Notebook: an antibody Fv against a polymerase beta domain protein from the Patescibacteria group

The target was a polymerase beta domain protein region from the Patescibacteria group. Residues were numbered sequentially along each chain shown.

Target sequence: MTKSDSLIKSLVAKITDYKPEKVIVFGSLVKGTWSKDSDIDLAIIKKTNQPFYRRAADVRKMLRSRIPLDVFVFTPKEYEEAKKTNELVAEIDRTGRIVYGSAS

The binder was an antibody Fv, made of a heavy-chain variable domain (VH) and a light-chain variable domain (VL).

Starting design: VH: QVQLQQPGAELVRPGASVKLSCKASGYTSPLDYVNWFKQRPDQGLEWIGRIYYFKARKHYNQKFKDKAILTVDRSSSTAYMQLSSLTSEDSAVYYCTRPGFFGPPLVGLPYWGQGTSVTVSS VL: DVVMTQTPLSLPVSLGDQASISCRSSQTLLNKYGIIYLHWYLQKPGQSPKLLIYKASNRASGVPDRFSGSGSGTDFTLKISRVEAEDLGVYFCSQRKGTPITFGGGTKLEIK

Co-folded model of the target and the binder:
Amino acid sequence: MTKSDSLIKSLVAKITDYKPEKVIVFGSLVKGTWSKDSDIDLAIIKKTNQPFYRRAADVRKMLRSRIPLDVFVFTPKEYEEAKKTNELVAEIDRTGRIVYGSAS
Amino acid sequence: QVQLQQPGAELVRPGASVKLSCKASGYTSPLDYVNWFKQRPDQGLEWIGRIYYFKARKHYNQKFKDKAILTVDRSSSTAYMQLSSLTSEDSAVYYCTRPGFFGPPLVGLPYWGQGTSVTVSS
Amino acid sequence: DVVMTQTPLSLPVSLGDQASISCRSSQTLLNKYGIIYLHWYLQKPGQSPKLLIYKASNRASGVPDRFSGSGSGTDFTLKISRVEAEDLGVYFCSQRKGTPITFGGGTKLEIK
């Protein structure tokens, strides 16, 4: 098991208590360029009534990662629209690795 | 309502550099991005590039790759464009633009700054 | 680069006339999700461009219903059913399916 696979498994184990619909890893971990100095980039699909700007903080607090996290939390509706209209989200959807939940 | 604030005018000498600012009002997300456009009289609009607040991800029009440098400061909700080695061909109005709010599909560019008029003269 | 060709370059009208502006793209602007990346803007003198129509046919907020857009693929039309004085200015079509984002050369709507 590689270092990156072990890190992903650890994050998934912690994130299941959040009960997301889907978790996607993207960026350097997926590209194979990740190093110990890199962030871990997560896109999380979660049904919630929370405003967008509050969601990531809750996830960071739950995960308590020593490695810096870039966390984006979308509702299912937000994600489906954003992947059609935002080039960064489209890239995440096309190239990201689903590590929790069903494949799209 | 998102508003984009740009300085009105910059007068600069040939060969100099200028750094143009574009400050957004209200909340900005790392997924927000800013496009930059150049408009000369009789030339229409040219896309210079775009920059996301997320890790300063940027995409340049190849025509402007050696002319413009895009940066962002997320803490101040400000995007910057530095133009270098200025010539009379760089005299133009420069606009920053931004998509609609995160979520619903707005694939057009509904939010434009007022534009900065850059005049390059000796 | 996707080339955007607008016609006419100048469109003189009388107030109350119907106006029609054409835009053609060198490549299809319809993507695999059925989204058409063709947008229309109006720029009045001394102002920044204002979004009028997005995705070929959808009016932006606050745009009167006398403005309509149509077309798909590579050929697009903006129509103004009854031109008013506030409609005068330069109209641009634009695409953002690909990069660079490109604009048509503009159509100046002006009084005869």
């Amino acid at each position: 098991m590689t270092k990156s696979d072990s890190l992903i498994k650890s994050l998934v184990a912690k994130i299941t208590d959040y009960k997301p619909e889907k978790v996607i890893v993207f960026g350097s971990l997926v590209k194979g360029t990740w190093s110990k100095d890199s962030d871990i980039d997560l896109a999380i699909i979660k049904k919630t009534n929370q405003p967008f700007y509050r969601r990531a903080a809750d996830v960071r607090k739950m995960l308590r990662s020593r490695i810096p996290l870039d966390v984006f939390v979308f509702t299912p509706k937000e994600y489906e629209e954003a992947k059609k209209t935002n080039e960064l989200v489209a890239e995440i959807d096309r190239t990201g690795r689903i590590v929790y939940g069903s494949a799209s | 309502q998102v508003q984009l604030q740009q300085p009105g005018a910059e007068l600069v000498r040939p060969g100099a550099s200028v750094k143009l600012s574009c400050k957004a009002s209200g909340y900005t997300s790392p997924l927000d991005y800013v496009n930059w456009f150049k408009q000369r009289p009789d030339q229409g609009l040219e896309w210079i590039g775009r920059i996301y607040y997320f890790k300063a991800r940027k995409h340049y029009n190849q025509k402007f790759k050696d002319k413009a440098i895009l940066t962002v400061d997320r803490s101040s909700s400000t995007a910057y464009m530095q133009l270098s080695s200025l010539t009379s061909e760089d005299s133009a109005v420069y606009y920053c633009t931004r998509p609609g709010f995160f979520g619903p599909p707005l694939v057009g560019l509904p939010y434009w700054g007022q534009g900065t008029s850059v005049t390059v003269s000796s | 680069d996707v080339v955007m060709t607008q016609t006419p370059l100048s469109l003189p009208v009388s107030l109350g006339d119907q106006a029609s502006i054409s835009c053609r793209s060198s490549q299809t602007l319809l993507n695999k999700y059925g989204i058409i990346y063709l947008h229309w803007y109006l720029q009045k003198p001394g102002q920044s461009p204002k979004l009028l129509i997005y995705k070929a046919s959808n009016r932006a907020s606050g745009v009167p219903d006398r403005f309509s857009g149509s077309g798909s693929g590579t050929d697009f039309t903006l129509k103004i059913s009854r031109v008013e004085a506030e409609d005068l200015g330069v109209y641009f079509c634009s695409q953002r399916k690909g990069t660079p984002i490109t604009f048509g050369g503009g159509t100046k709507l002006e009084i005869k």

Everything below is computed: the structures and the verdicts on binding both come from prediction, and nothing was measured at the bench.

In the starting model, VH did most of the work. In CDR-H1, Y27 lay against target F52 and Y53, P30 touched F72, and L31 sat among F72, F74, L88 and V89. In CDR-H2, F54 filled a pocket lined by F26, D41, D70, F72 and L88. Around it, K55 formed salt bridges with D41 and D70, R50 with E87, and R57 with E91, while Y52 rested on L88. In CDR-H3, F102 met F52, F74, E78 and A82, and V107 met T85. VL added a small patch at target K84, through I35 and Y37. Each trial below changed the working design, meaning the best one so far.

1. Trial 1 combined three VH replacements, Y27→N, F54→L and F102→S. Binding strength for this variant seemed lower than for the working design, which was kept. The three aromatic side chains had covered F52 and Y53, the F26/D41/D70/F72/L88 pocket, and the F52/F74/E78/A82 patch. None of the new side chains could be placed reliably. A plausible reason is the loss of aromatic surface, though the trial could not say which position mattered most.

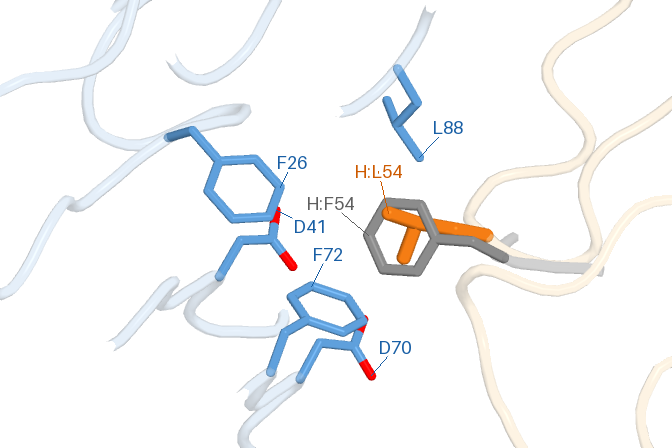
Close-up of VH F54→L with target F26, D41, D70, F72 and L88; the old side chain is gray, the new one orange and the target's residues blue. The close-ups each come from a single predicted structure, whose polar contacts are dashed; some don't hold up in repeat predictions, and the text doesn't count them.

2. Trial 2 made the replacements VH F102→W, VL I35→L and VL Y37→S. Against the working design, the combination likely tied on binding, so nothing was carried forward. W102 kept all four of F102's partners, F52, F74, E78 and A82, and L35 still lay on K84. S37 lost the side-chain hydrogen bond that Y37 had made to the backbone of K84. The tie probably reflects how well one large aromatic stood in for another at VH 102.

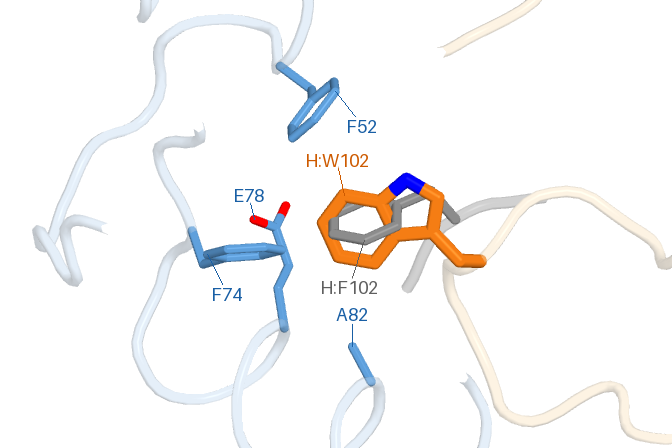
Close-up of VH F102→W with target F52, F74, E78 and A82.

3. Trial 3 brought in VH P30→L, Y33→S and F101→L. Our model estimated that this set boosted binding by a large margin, and it became the working design. L30 reached D70 as well as F72, which P30 had touched alone. L101 now lay on F52, where F101 had made no lasting contact, and L106 gained contact with E81. Y33 had only grazed N86, and S33 did not touch the target. L31 lost its backbone hydrogen bond to N86. The added greasy contacts may explain the gain, but the three replacements were not separated.

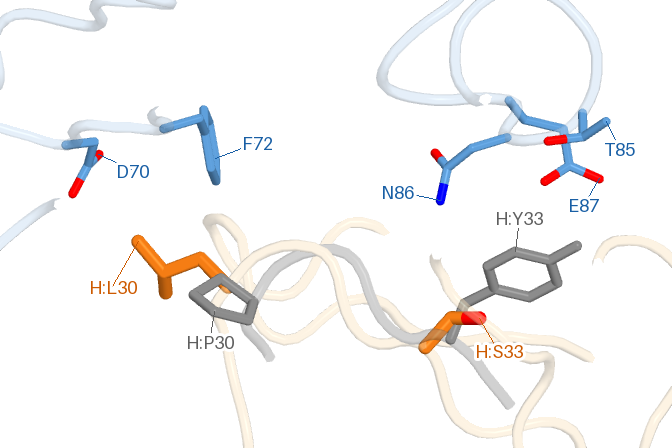
Close-up of VH P30→L and Y33→S with target D70, F72, T85, N86 and E87.

4. Trial 4 tested VH T28→I, VH V34→M and VL G98→T. Engineered into the working design, they were predicted to loosen binding, and the design stayed as it was. None of the three positions touched the target before or after, so the contacts do not explain the drop. An indirect effect on loop shape or domain packing is possible, but nothing here shows it.

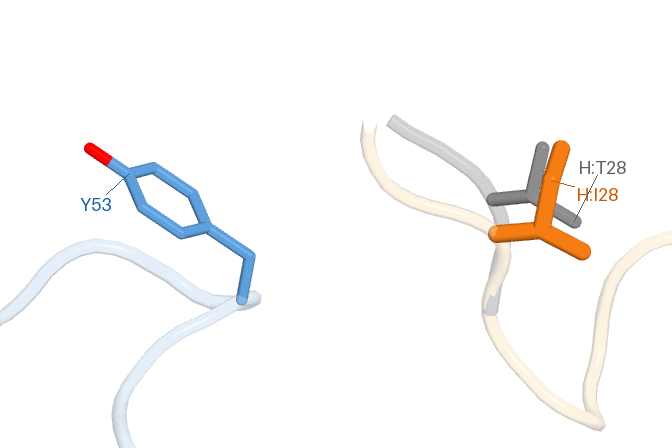
Close-up of VH T28→I with target Y53.

5. Trial 5 paired VH P99→Q with VL N58→E and R96→S. Binding strength seemed level with that of the working design, which was retained. All three positions were away from the target in both models. Small shifts occurred elsewhere: L31 regained its backbone hydrogen bond to N86 and lost V89, while L30 lost D70. With no direct contact altered, a neutral result is unsurprising.

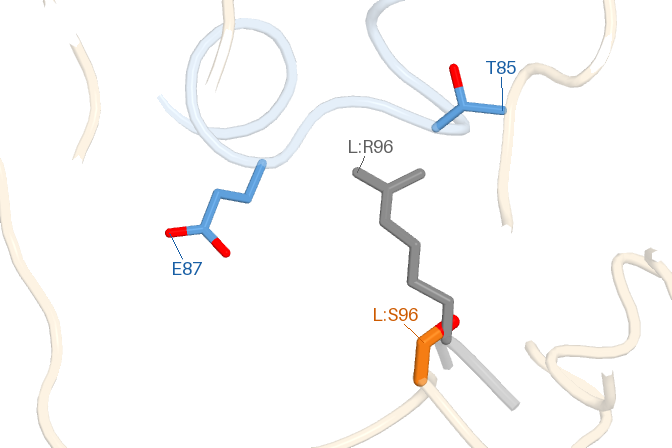
Close-up of VL R96→S with target T85 and E87.

6. Trial 6 changed VH S29→A, F102→Y and V107→D. Against the working design, this variant likely lost on binding and was set aside. Y102 kept F52 but gave up F74, E78 and A82. D107 lost V107's contact with T85, and the contacts of L101 with F52 and L106 with E81 also vanished. A29 grazed F52 much as S29 had. An acid at 107 probably suits this surface poorly, since target E81 and E87 are already negative, but the share due to each replacement is unknown.

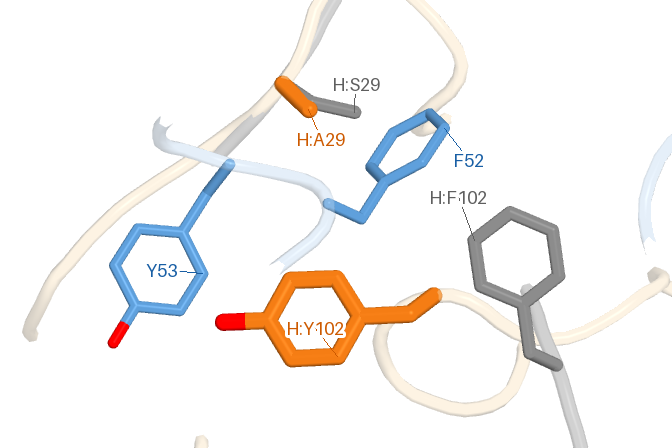
Close-up of VH F102→Y and S29→A, the old binder laid onto the new pose, with target F52 and Y53.

7. Trial 7 introduced VH Y27→Q, VH Y52→D and VL N31→Y. Our model estimated that the set diminished binding, and the working design stood. Y27 had packed against Y53 and hydrogen-bonded to its backbone; Q27 kept only the packing. D52 lost Y52's contact with L88, and VL Y31 lost N31's faint touch on K84. At 52, a negative side chain close to target E87 was probably unwelcome, although the other two replacements may have contributed.

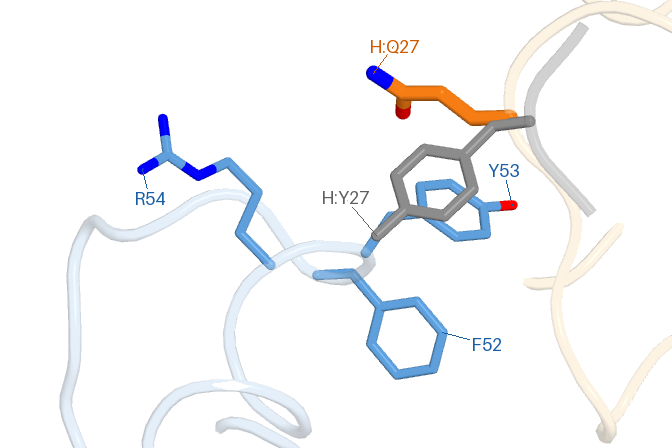
Close-up of VH Y27→Q with target F52, Y53 and R54.

8. Trial 8 combined VH Y27→N, K55→H and L106→Y. Engineered into the working design, the three were predicted to loosen binding greatly, so none was adopted. K55 had held salt bridges with D39, D41 and D70, and L106 had packed against E81 and T85. The model gave no trustworthy position for any of the new side chains. Histidine is usually a weaker positive partner than lysine, which may have cost contact with the three aspartates.

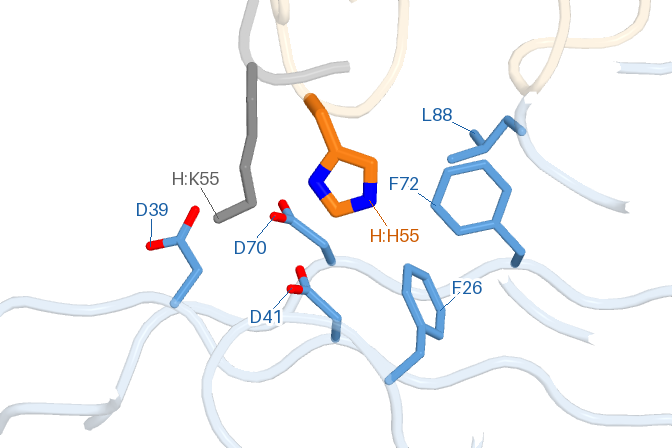
Close-up of VH K55→H with target F26, D39, D41, D70, F72 and L88.

9. Trial 9 placed VH Y27→S and R57→F alongside VL Y33→L. Binding strength seemed far lower than for the working design, which went forward unchanged. F57 packed on E87, L88 and E91, but R57's salt bridge with E91 was gone. S27 lost Y53 altogether, while VL L33 stayed on K84. Elsewhere, L101 lost F52 and VL Y37 lost its hydrogen bond. Extra packing by F57 probably did not repay the lost charge pairing, though Y27→S may share the blame.

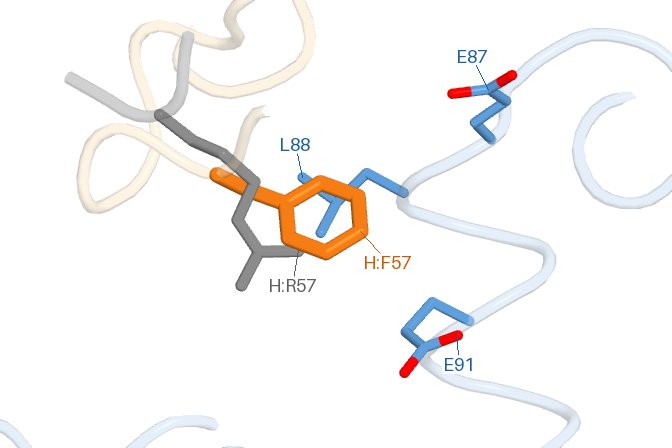
Close-up of VH R57→F with target E87, L88 and E91.

10. Trial 10 made VH L31→G, F102→L and L106→D. Against the working design, it likely lost on binding and was dropped. L31 had packed on F72, F74, L88 and V89; G31 only brushed F72, N86 and L88. L102 kept faint touches on F52 and E78. D106 lost E81 but held T85, adding a backbone hydrogen bond there. The likeliest cause is lost hydrophobic cover, spread over more than one position.

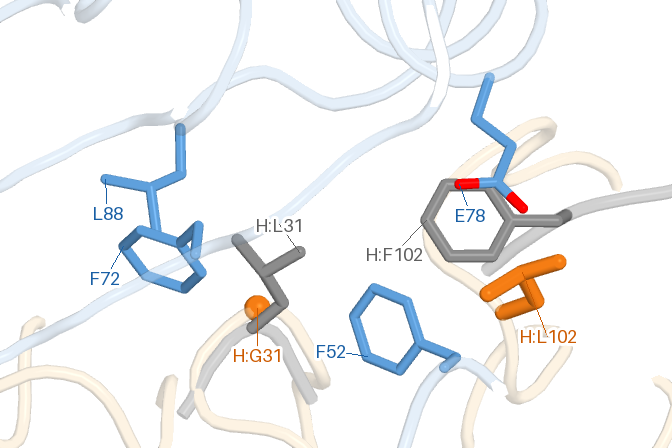
Close-up of VH F102→L and L31→G, the old binder laid onto the new pose, with target F52, F72, E78 and L88.

11. Trial 11 joined VH K55→R to VL Y33→R and Y37→A. Our model estimated that the group diminished binding sharply, and the working design remained in place. R55 kept salt bridges with D41 and D70 but lost the one with D39. VL R33 still lay on K84, whereas A37 lost the hydrogen bond to that residue's backbone. Setting arginine against the positively charged K84 may have been costly, but the trial did not isolate it.

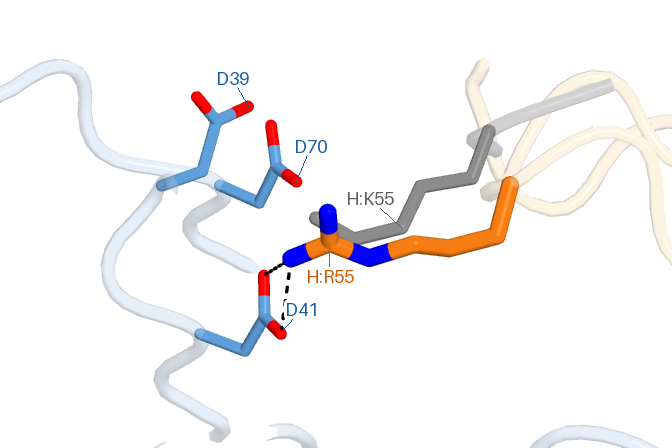
Close-up of VH K55→R with target D39, D41 and D70.

12. Trial 12 carried VH L30→I, VH Y52→H and VL Y37→H. Engineered into the working design, these were predicted to loosen binding by a wide margin, and they went no further. I30 kept both D70 and F72. H52 only skimmed E87 and L88, where Y52 had packed on L88, and VL H37 lost the hydrogen bond to the K84 backbone. The smaller ring at 52 may have covered L88 less well, yet these losses look modest beside so large a drop.

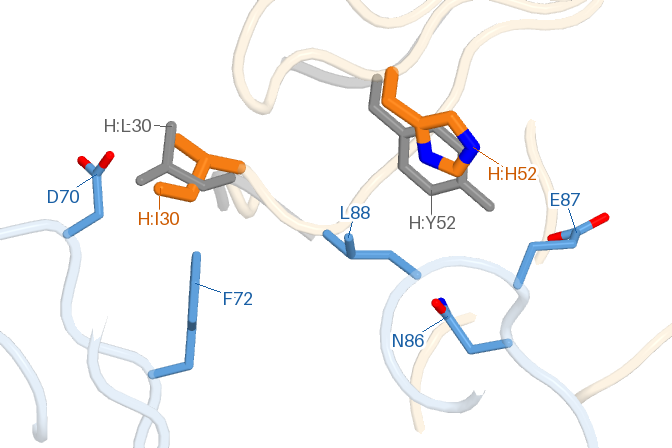
Close-up of VH L30→I and Y52→H with target D70, F72, N86, E87 and L88.

13. Trial 13 assembled VH Y52→R, VH P105→A and VL R96→S. Binding strength seemed higher than for the working design, and this variant replaced it. R52 formed a salt bridge with E87 while still packing on L88. Positions 105 and VL 96 touched nothing before or after, and L31 lost V89. The new charge pairing is the likeliest reason, although P105→A was not tested apart from it.

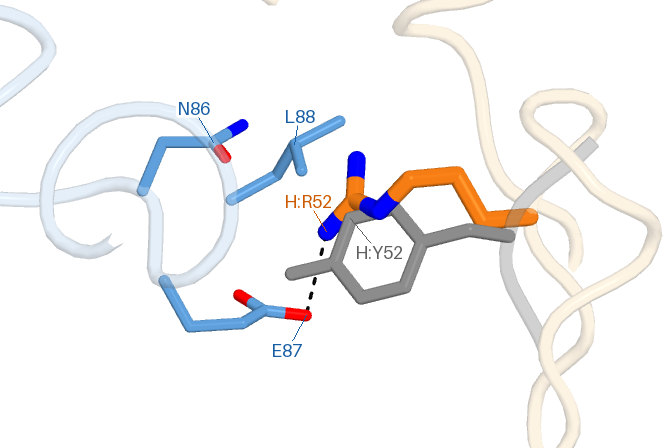
Close-up of VH Y52→R with target N86, E87 and L88.

14. Trial 14 applied VH R52→Y, VH A56→S and VL L30→V. Against the working design, the combination likely lost on binding, so R52 stayed. Y52 exchanged the salt bridge with E87 for a hydrogen bond and packed on E87 and L88. VH H59 also gained a hydrogen bond to E87. Neither S56 nor VL V30 touched the target. A neutral tyrosine probably answers E87's charge less fully than arginine does.

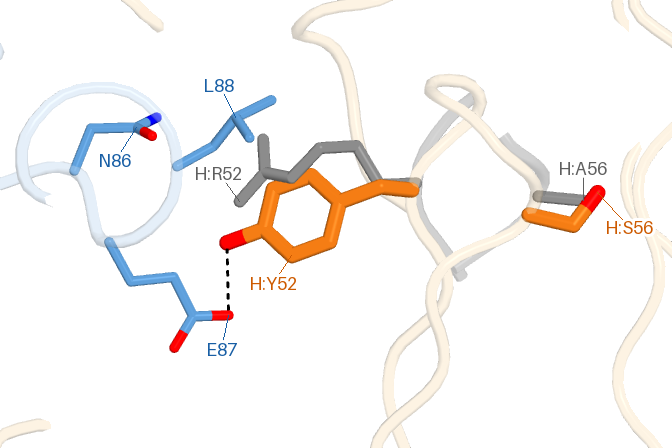
Close-up of VH R52→Y and A56→S with target N86, E87 and L88.

15. Trial 15 repeated VH R52→Y and A56→S, now with VL G98→T. Our model estimated that this diminished binding, and the working design was left alone. Y52 again hydrogen-bonded to E87, but it no longer packed on L88. H59 gained its bond to E87, and L31 touched V89. S56 and VL T98 made no contact. The loss of charge pairing at 52 again fits, though A56→S came along both times.

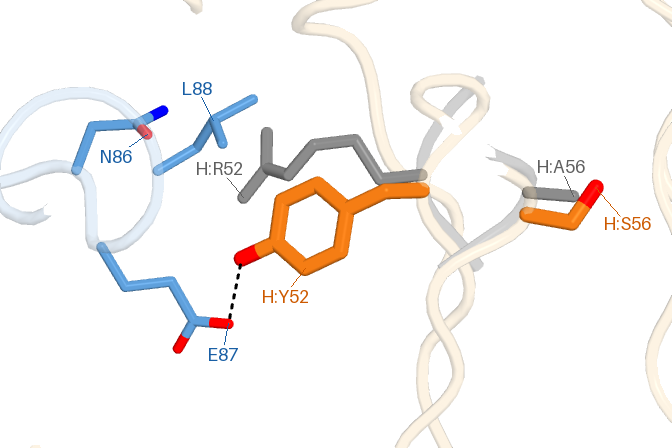
Close-up of VH R52→Y and A56→S, in the variant with VL G98→T, with target N86, E87 and L88.

16. Trial 16 tried VH L30→G, P104→K and L106→P. Engineered into the working design, the set was predicted to preserve binding, and the design was not changed. G30 merely grazed F72, losing L30's hold on D70 and F72. P106 packed on T85, and K104 touched nothing. Nearby, S29 packed on Y53, and D32 packed on and hydrogen-bonded to it. These new contacts may have offset what glycine gave up.

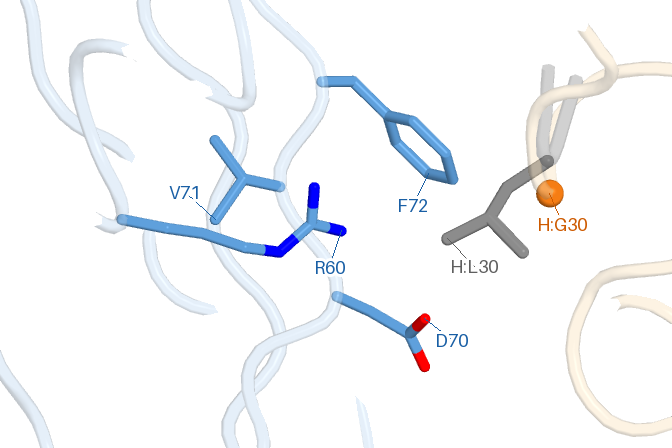
Close-up of VH L30→G with target R60, D70, V71 and F72.

The best design was therefore the one from trial 13, predicted to bind far better than the start. It carried VH P30→L, Y33→S, Y52→R, F101→L and P105→A, with VL R96→S.

Final design: VH: QVQLQQPGAELVRPGASVKLSCKASGYTSLLDSVNWFKQRPDQGLEWIGRIRYFKARKHYNQKFKDKAILTVDRSSSTAYMQLSSLTSEDSAVYYCTRPGLFGPALVGLPYWGQGTSVTVSS VL: DVVMTQTPLSLPVSLGDQASISCRSSQTLLNKYGIIYLHWYLQKPGQSPKLLIYKASNRASGVPDRFSGSGSGTDFTLKISRVEAEDLGVYFCSQSKGTPITFGGGTKLEIK

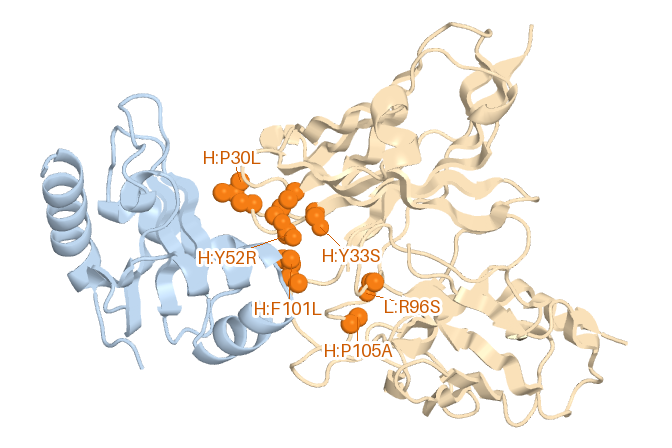
The whole final complex, target pale blue and binder pale orange, with the side chains that differ from the start as orange spheres.

What this target wants from a binder, as far as the predictions go, is a greasy center ringed by positive charge. At VH 102 they favor a large aromatic against F52, F74 and E78: tryptophan held level, while serine, tyrosine and leucine each appeared in weaker combinations. F54 and L31 fill the hydrophobic ground around F72 and L88, and trials that shrank them fared worse, always in company. Y27 also looks worth keeping near Y53.

For charge, the predictions favor arginine at VH 52, facing E87; tyrosine, histidine and aspartate there all belonged to weaker designs. Lysine at 55 suits D39, D41 and D70, and arginine at 57 suits E91. Acids at 52, 106 or 107 are best avoided beside so many target acids.

Other positions are less settled. L30 arrived with a large gain, yet glycine there later held level in a mixed trial. On VL, Y33 and I35 cover K84, and arginine at 33 is a doubtful choice. Losing Y37's hydrogen bond was tolerated once but also accompanied large drops. Finally, residues that touch nothing are not automatically free to change, as trial 4 showed.